User: The site on bacterial small ribosomal subunit protein uS8 mixes exposed hydrophobic side chains with lysines and arginines, so a partner has to cover greasy surface amid positive charge. How does this helical minibinder cope?

Target: MAVTDPIADYLTRIRNAQIAGHRVVIIPASKTKKRMTEILYDQGYILKYKFDDEAGKGKQGEISIALKYEKDSKRPVIRKLIRVSKPGLRQYVGADALPRVINGLGIAIVSTSHGLMTDKQARKDNVGGEVLCYVY

Starting binder: DEELARLVEQLSADELERLLRANGALRERYIQLMERWIATPEGARAFRNPAKSGLDNPETKAEFVAFARQQ

Predicted starting complex, target first:
């Protein structure tokens, strides 16, 4: 049995780990998930990450994410992870219609012809694409 | 929240973002207000449509401002 939406699964694993208060979450690797993880790190949403290309079933690889929590409140730094474009209803935007997530306080991860990037980077590069998720 | 409504009306998107990033208490109020709006039918519809999720759409902005004034 295969995962129907691997990106939704990735987001759900992070969300569930945060609810449980885990320090680290382990996720089966893919090229797309690795790039999303790099973006989350660059944007300050996770503390650090590691790719172990030989781990997991069939040596698929694993992504280890050290989750980030606020010092005083202990609340997760990531408030929401929202799947936008779904296999049943893809969501594409042109460069002139790129979203602003919570007035720019959050991000959208956009799959473009130039690779995965944030809404701000896509706007700067003047490219559109498929809106994968919102993070804020 | 008349203060936030006025800020949304008066500031550009970039100016508002800079202000919110510099003022944590105001930022938290804004996020909570936005989340309450998203829970309404109007806000949910705007937020689910990537092209209309931001306040740079004039109609979306007007709806949010009206909502903010009622809070």
């Amino acid at each position: 049995m295969a995962v129907t939406d691997p990106i939704a699964d990735y987001l759900t694993r992070i969300r569930n780990a945060q609810i449980a208060g885990h320090r680290v979450v382990i996720i089966p690797a893919s090229k797309t998930k690795k790039r999303m993880t790099e973006i989350l790190y660059d944007q300050g949403y996770i503390l650090k990450y590691k790719f172990d290309d030989e781990a997991g079933k069939g040596k698929q690889g694993e992504i280890s994410i050290a989750l980030k929590y606020e010092k005083d409140s202990k609340r997760p730094v990531i408030r929401k992870l929202i799947r936008v474009s779904k296999p049943g209803l893809r969501q594409y935007v042109g460069a002139d219609a790129l979203p602003r997530v919570i007035n720019g306080l959050g991000i959208a991860i956009v799959s473009t012809s130039h690779g995965l990037m944030t809404d701000k980077q896509a706007r700067k590069d003047n490219v559109g694409g498929e809106v994968l998720c919102y993070v804020y | 929240d008349e203060e936030l409504a006025r800020l949304v009306e008066q500031l550009s998107a970039d100016e508002l973002e800079r202000l919110l990033r510099a003022n944590g208490a105001l930022r938290e109020r804004y996020i909570q207000l936005m989340e309450r709006w998203i829970a309404t039918p109007e806000g949910a519809r705007a937020f689910r449509n990537p092209a209309k999720s931001g306040l740079d759409n004039p109609e979306t902005k007007a709806e949010f401002v009206a909502f903010a004034r009622q809070q």

Model: Its helices and a loop lie across the target's strands and loops, with acidic side chains meeting basic ones. All structures and binding effects here are computed rather than measured.

User: In the first trial, what does Arg48Met in the binder do to affinity?

Model: It raises predicted affinity. In helix 4, Arg48 only grazes target Gln91, whereas methionine rests against target Ile82, and binder Phe47 gains a backbone hydrogen bond to target Tyr134. A nonpolar chain probably suits this patch better. The variant becomes the current lead.

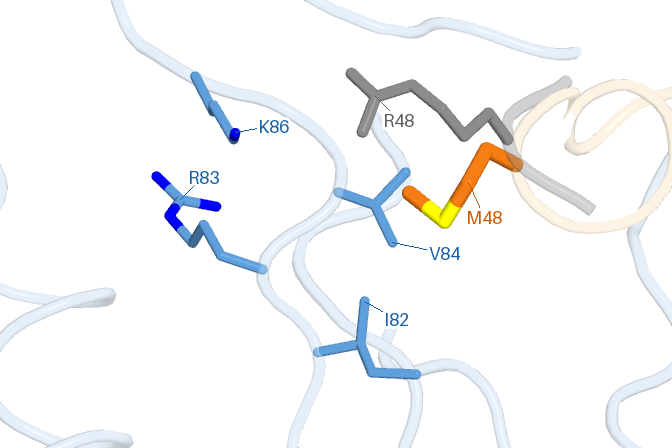
Arg48Met near target Ile82, Arg83, Val84 and Lys86, with the old side chain gray, the new one orange and target residues blue. Here and below, any dashes link polar atoms that lie close in one sampled model; only those that persist from model to model count as bonds in the text.

User: How does Ser53Ala change engagement with the target?

Model: Modelled engagement is about the same, so serine stays. This loop residue goes from skimming target Pro99, Arg100 and Tyr134 to sharing a backbone hydrogen bond with Arg100, without evident benefit.

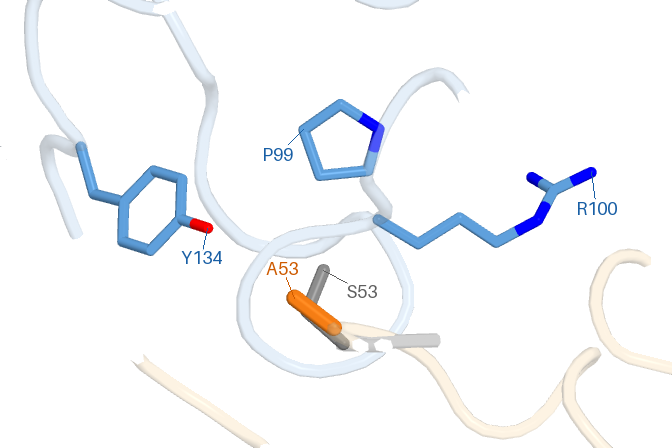
Ser53Ala beside target Pro99, Arg100 and Tyr134.

User: Is the Glu59Arg variant stronger or weaker than the current lead?

Model: Neither; it is predicted to bind equivalently and is set aside. Neither residue at this helix 5 position keeps contact with the target, which may be why reversing the charge matters little.

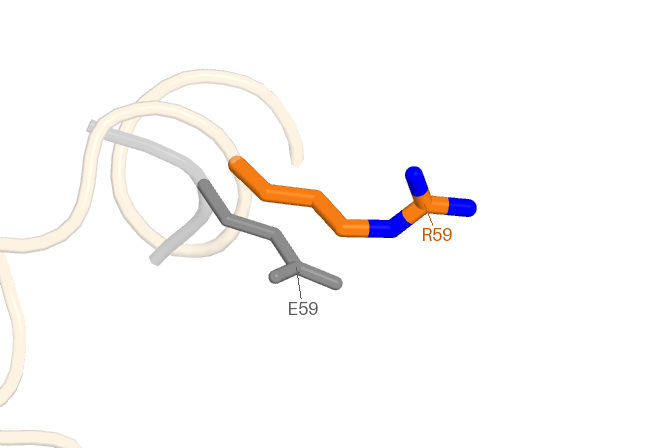
Glu59Arg, with no target residue close enough to draw.

User: Does Leu16Lys make a better or a worse binder?

Model: A worse one, by prediction, so leucine stays. Both side chains lean on target Asn103 from helix 2, so the contacts don't explain it. Charge may be unwelcome in a spot that leucine fills with hydrocarbon.

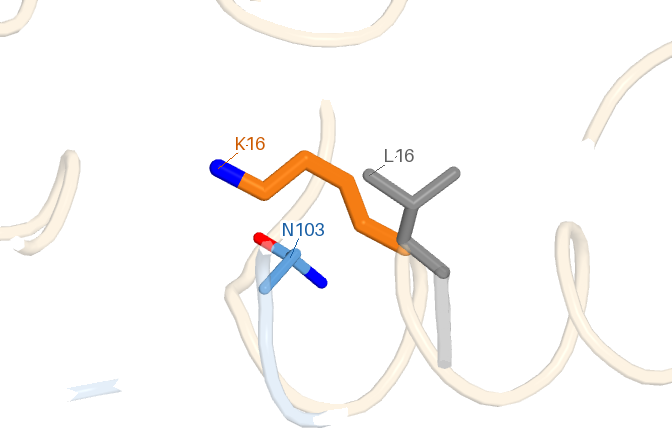
Leu16Lys beside target Asn103.

User: What does Ala46Leu do to affinity?

Model: It raises computed affinity, and Leu46 joins Met48 in the current lead. Neither alanine nor leucine steadily touches the target here. The larger side chain might brace helix 4 within the binder, but that is conjecture.

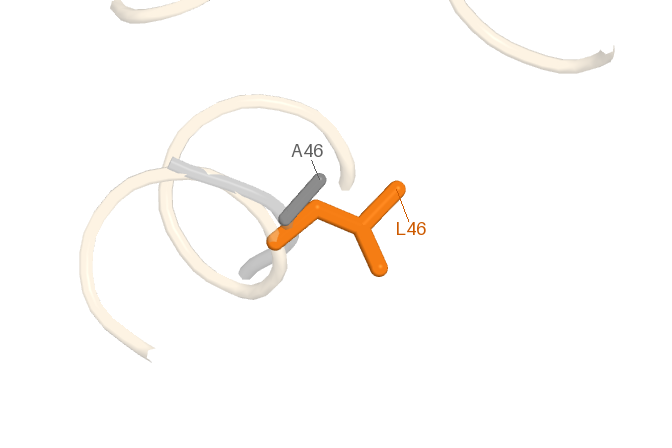
Ala46Leu, with no target residue within drawing range.

User: How do Leu16Ser and Glu17Lys together change engagement?

Model: They greatly weaken predicted engagement, and both are dropped. Ser16 hydrogen-bonds to target Asn103 where leucine lies against it. Position 17 still meets target Gly104, but its salt bridge with target Lys120 gives way to neighbouring positive charges. Binder Ala13 also loses its backbone bond to Asn103, and target Leu105 trades contact with binder Ile31 for Tyr30. Repulsion plausibly contributes, though this trial cannot separate the replacements.

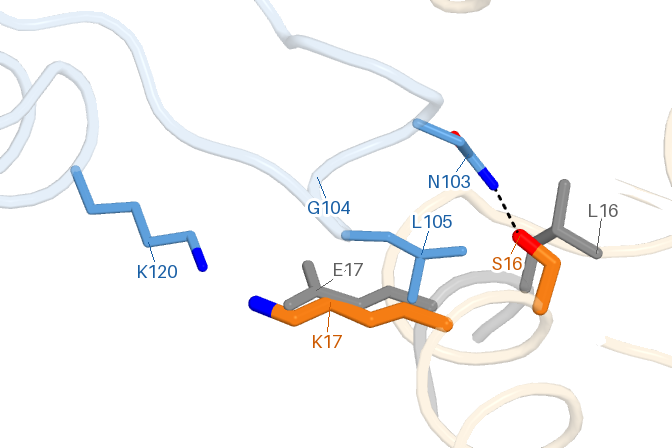
Leu16Ser and Glu17Lys among target Asn103, Gly104, Leu105 and Lys120.

User: Is Arg27Tyr stronger or weaker than the current lead?

Model: Weaker, as modelled, so arginine remains. Either residue reaches target Leu105 from helix 3. Binder Ile31 gains contact with target Ile102, but binder Glu28 loses a salt bridge to target Arg75, which may outweigh that gain.

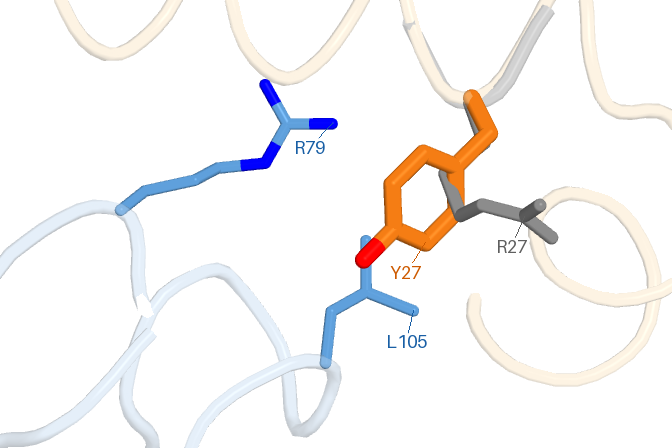
Arg27Tyr near target Arg79 and Leu105.

User: Is the binder better or worse with Leu16Phe?

Model: Neither; predicted binding stays comparable, and leucine is kept. The ring only brushes target Asn103, which leucine meets fully. Since lysine keeps that contact yet fares worse, hydrophobic character seems to matter more here than touching Asn103.

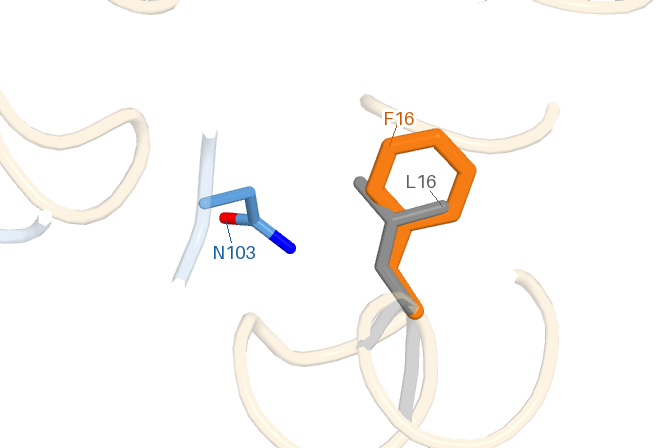
Leu16Phe next to target Asn103.

User: What does Phe47Trp do to affinity?

Model: It reduces expected affinity, so phenylalanine stays. Phe47, in helix 4, nestles against target Ile82, Ile102 and Tyr134. Tryptophan keeps these and the backbone bond to Tyr134 and adds target Val101 and Tyr136, while binder Met48 gains a backbone bond to target Gln91. Added contacts don't explain a loss; perhaps the larger ring fits with strain.

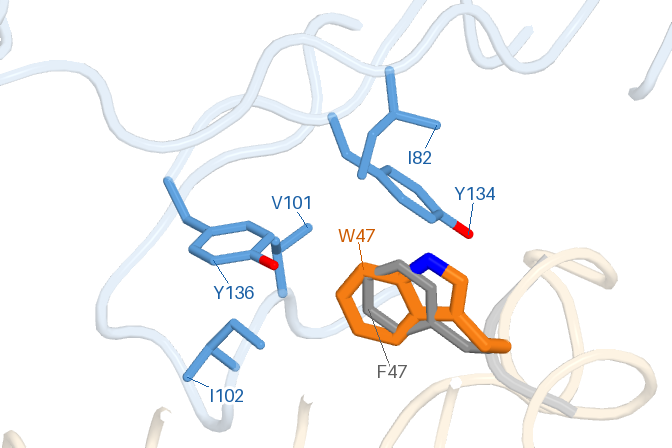
Phe47Trp among target Ile82, Val101, Ile102, Tyr134 and Tyr136.

User: How does Asn49Phe change engagement?

Model: It weakens modelled engagement and is discarded. Both loop residues merely graze target Tyr134, but neighbouring binder Pro50 loses contact with target Val84 and Val93. The bulky ring may unsettle the loop.

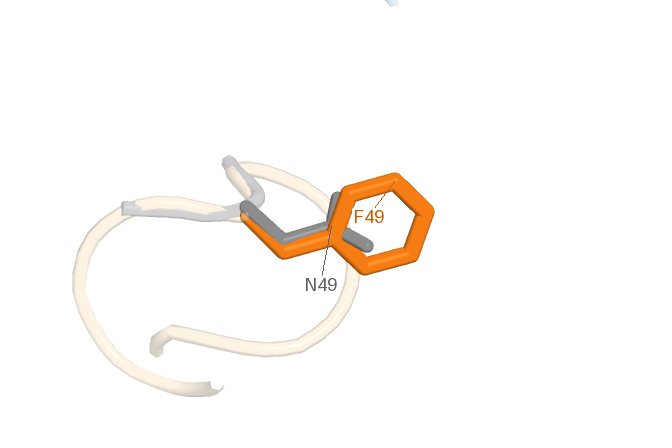
Asn49Phe, with no target residue near enough to show.

User: Is Ala13Asp a stronger or a weaker binder?

Model: Neither; computed binding is about equal, and alanine stays. In helix 2, aspartate turns simple contact with target Arg100 into a salt bridge and keeps the backbone bond to target Asn103. The cost of stripping water from the charges may cancel their attraction.

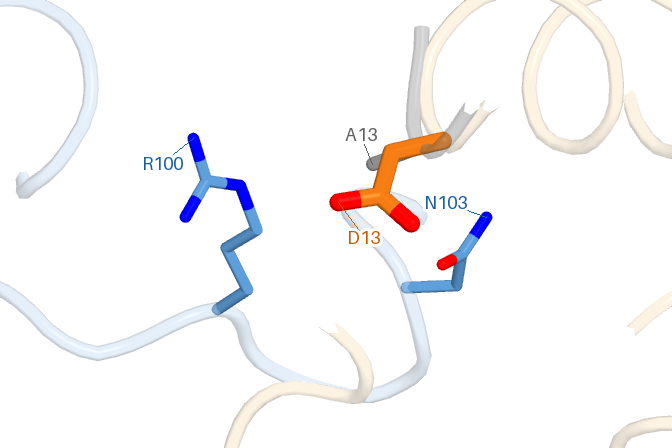
Ala13Asp beside target Arg100 and Asn103.

User: Do Glu35Asp and Phe47Met together make the binder better or worse?

Model: Worse, in the prediction, so neither is kept. In helix 3, Asp35 retains glutamate's contact and hydrogen bond with target Tyr136 and pairs with target Lys80, while binder Ile38 gains contact with Tyr136. Met47 holds onto target Tyr134 but gives up Ile82 and Ile102, and binder Met48 also leaves Ile82. Lost hydrophobic cover is a plausible cause, though neither replacement is isolated.

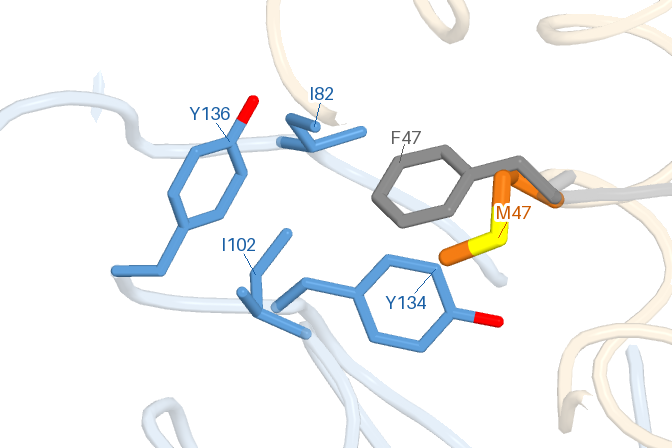
Phe47Met among target Ile82, Ile102, Tyr134 and Tyr136.

User: What does Asp56Glu do to affinity?

Model: It leaves predicted affinity about where it is, so aspartate remains. Both acids form a salt bridge from the binder's loop to target Arg100. The longer glutamate also lies along that arginine, apparently adding little.

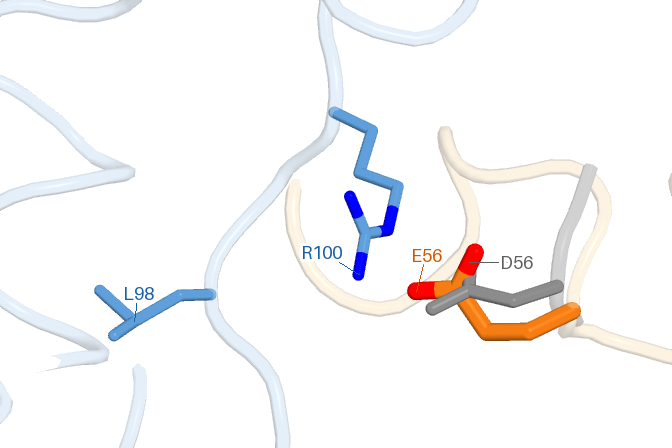
Asp56Glu near target Leu98 and Arg100.

User: How does Glu17Asp change engagement?

Model: It weakens computed engagement, and glutamate stays. Glu17 sits against target Gly104 and pairs with target Lys120. Aspartate loses the salt bridge and only skims target Asn103, Gly104 and Leu105. With the same charge but a methylene less, it probably lacks the reach.

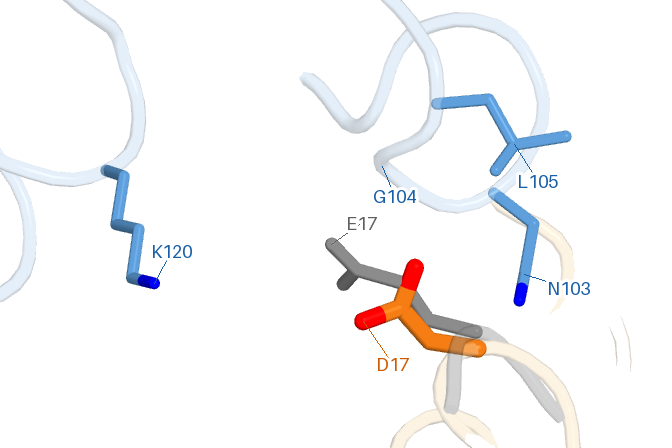
Glu17Asp among target Asn103, Gly104, Leu105 and Lys120.

User: Is Tyr30Phe with Ser53Ala stronger or weaker than the current lead?

Model: Stronger, by prediction, and both are carried forward. In helix 3, Phe30 meets target Ile102 and Asn103 as tyrosine does, and Ala53, like serine, grazes target Pro99, Arg100 and Tyr134. Binder Phe47 gains contact with target Val101 and binder Asp56 settles against Arg100, while binder Glu28 loses its bridge to target Arg75. Ser53Ala alone is neutral in an earlier lead, hinting that removing the hydroxyl beside Ile102 helps, but the replacements may act together.

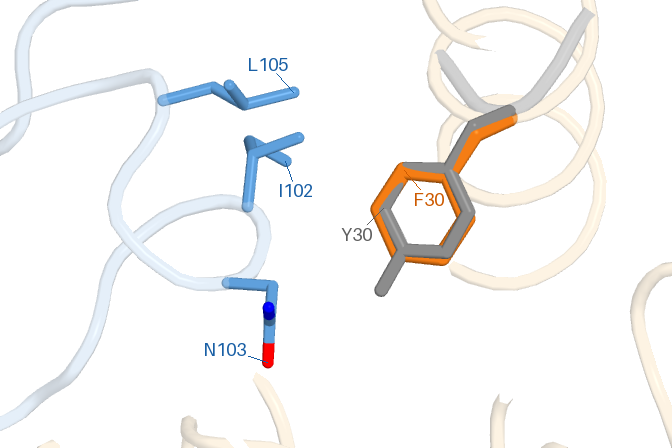
Tyr30Phe beside target Ile102, Asn103 and Leu105.

User: Does Pro50Trp make a better or a worse binder?

Model: A far worse one, as modelled, so proline stays. From its loop, Pro50 fits against target Val84, Gln91, Val93, Pro99 and Val131. Tryptophan instead meets target Val101 and Asn103, and the whole binder shifts. Among other changes, binder Glu17 pairs with target Arg100, binder Leu16 leaves Asn103, and binder Glu35 loses its bridge to target Lys80. The patch probably cannot accommodate so large a ring, and the loop may also need proline's rigidity.

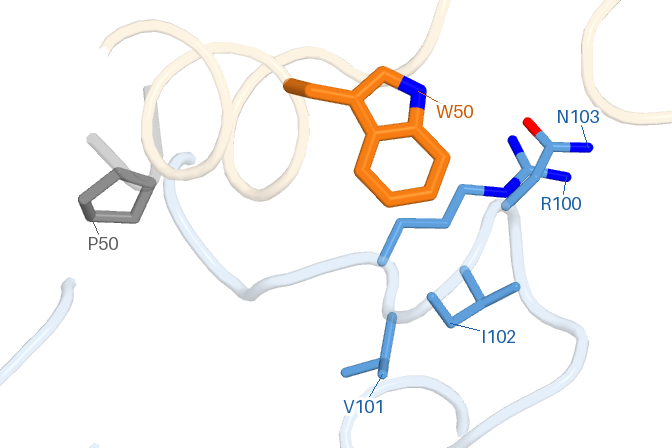
Pro50Trp, with the old binder laid onto the new pose, near target Arg100, Val101, Ile102 and Asn103.

User: Which design is best overall?

Model: The one carrying Tyr30Phe, Ala46Leu, Arg48Met and Ser53Ala. It is predicted to bind far better than the start, with a confidently modelled interface.

Final binder: DEELARLVEQLSADELERLLRANGALRERFIQLMERWIATPEGARLFMNPAKAGLDNPETKAEFVAFARQQ

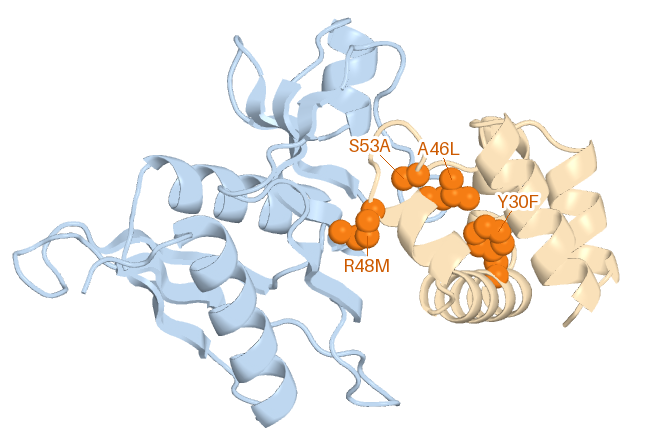
The final complex, with the target pale blue, the binder pale orange and side chains that differ from the start as orange spheres.

User: What does this target want from a binder?

Model: The predictions favor well-fitted nonpolar side chains: compact Pro50 against target Val84, Val93, Pro99 and Val131, Phe47 against target Ile82, Ile102 and Tyr134, and Met48 on Ile82. Along the target loop from Ile102 to Leu105, they favor leucine or phenylalanine at binder position 16, arginine over tyrosine at 27, and Phe30, at least when paired with Ala53. Binder Leu20, Ile31 and Met34 also cover that loop but are untested, and Leu46 seems to help indirectly.

Among charges, they favor glutamate at binder position 17, long enough to reach target Lys120. Binder Glu28, Glu35 and Asp56 pair with target Arg79, Lys80 and Arg100, respectively, though another acid aimed at Arg100 brings no clear gain. They disfavor lysine at binder position 16, a shorter acid or probably a positive charge at 17, tryptophan at 47, phenylalanine at 49 and especially tryptophan at 50.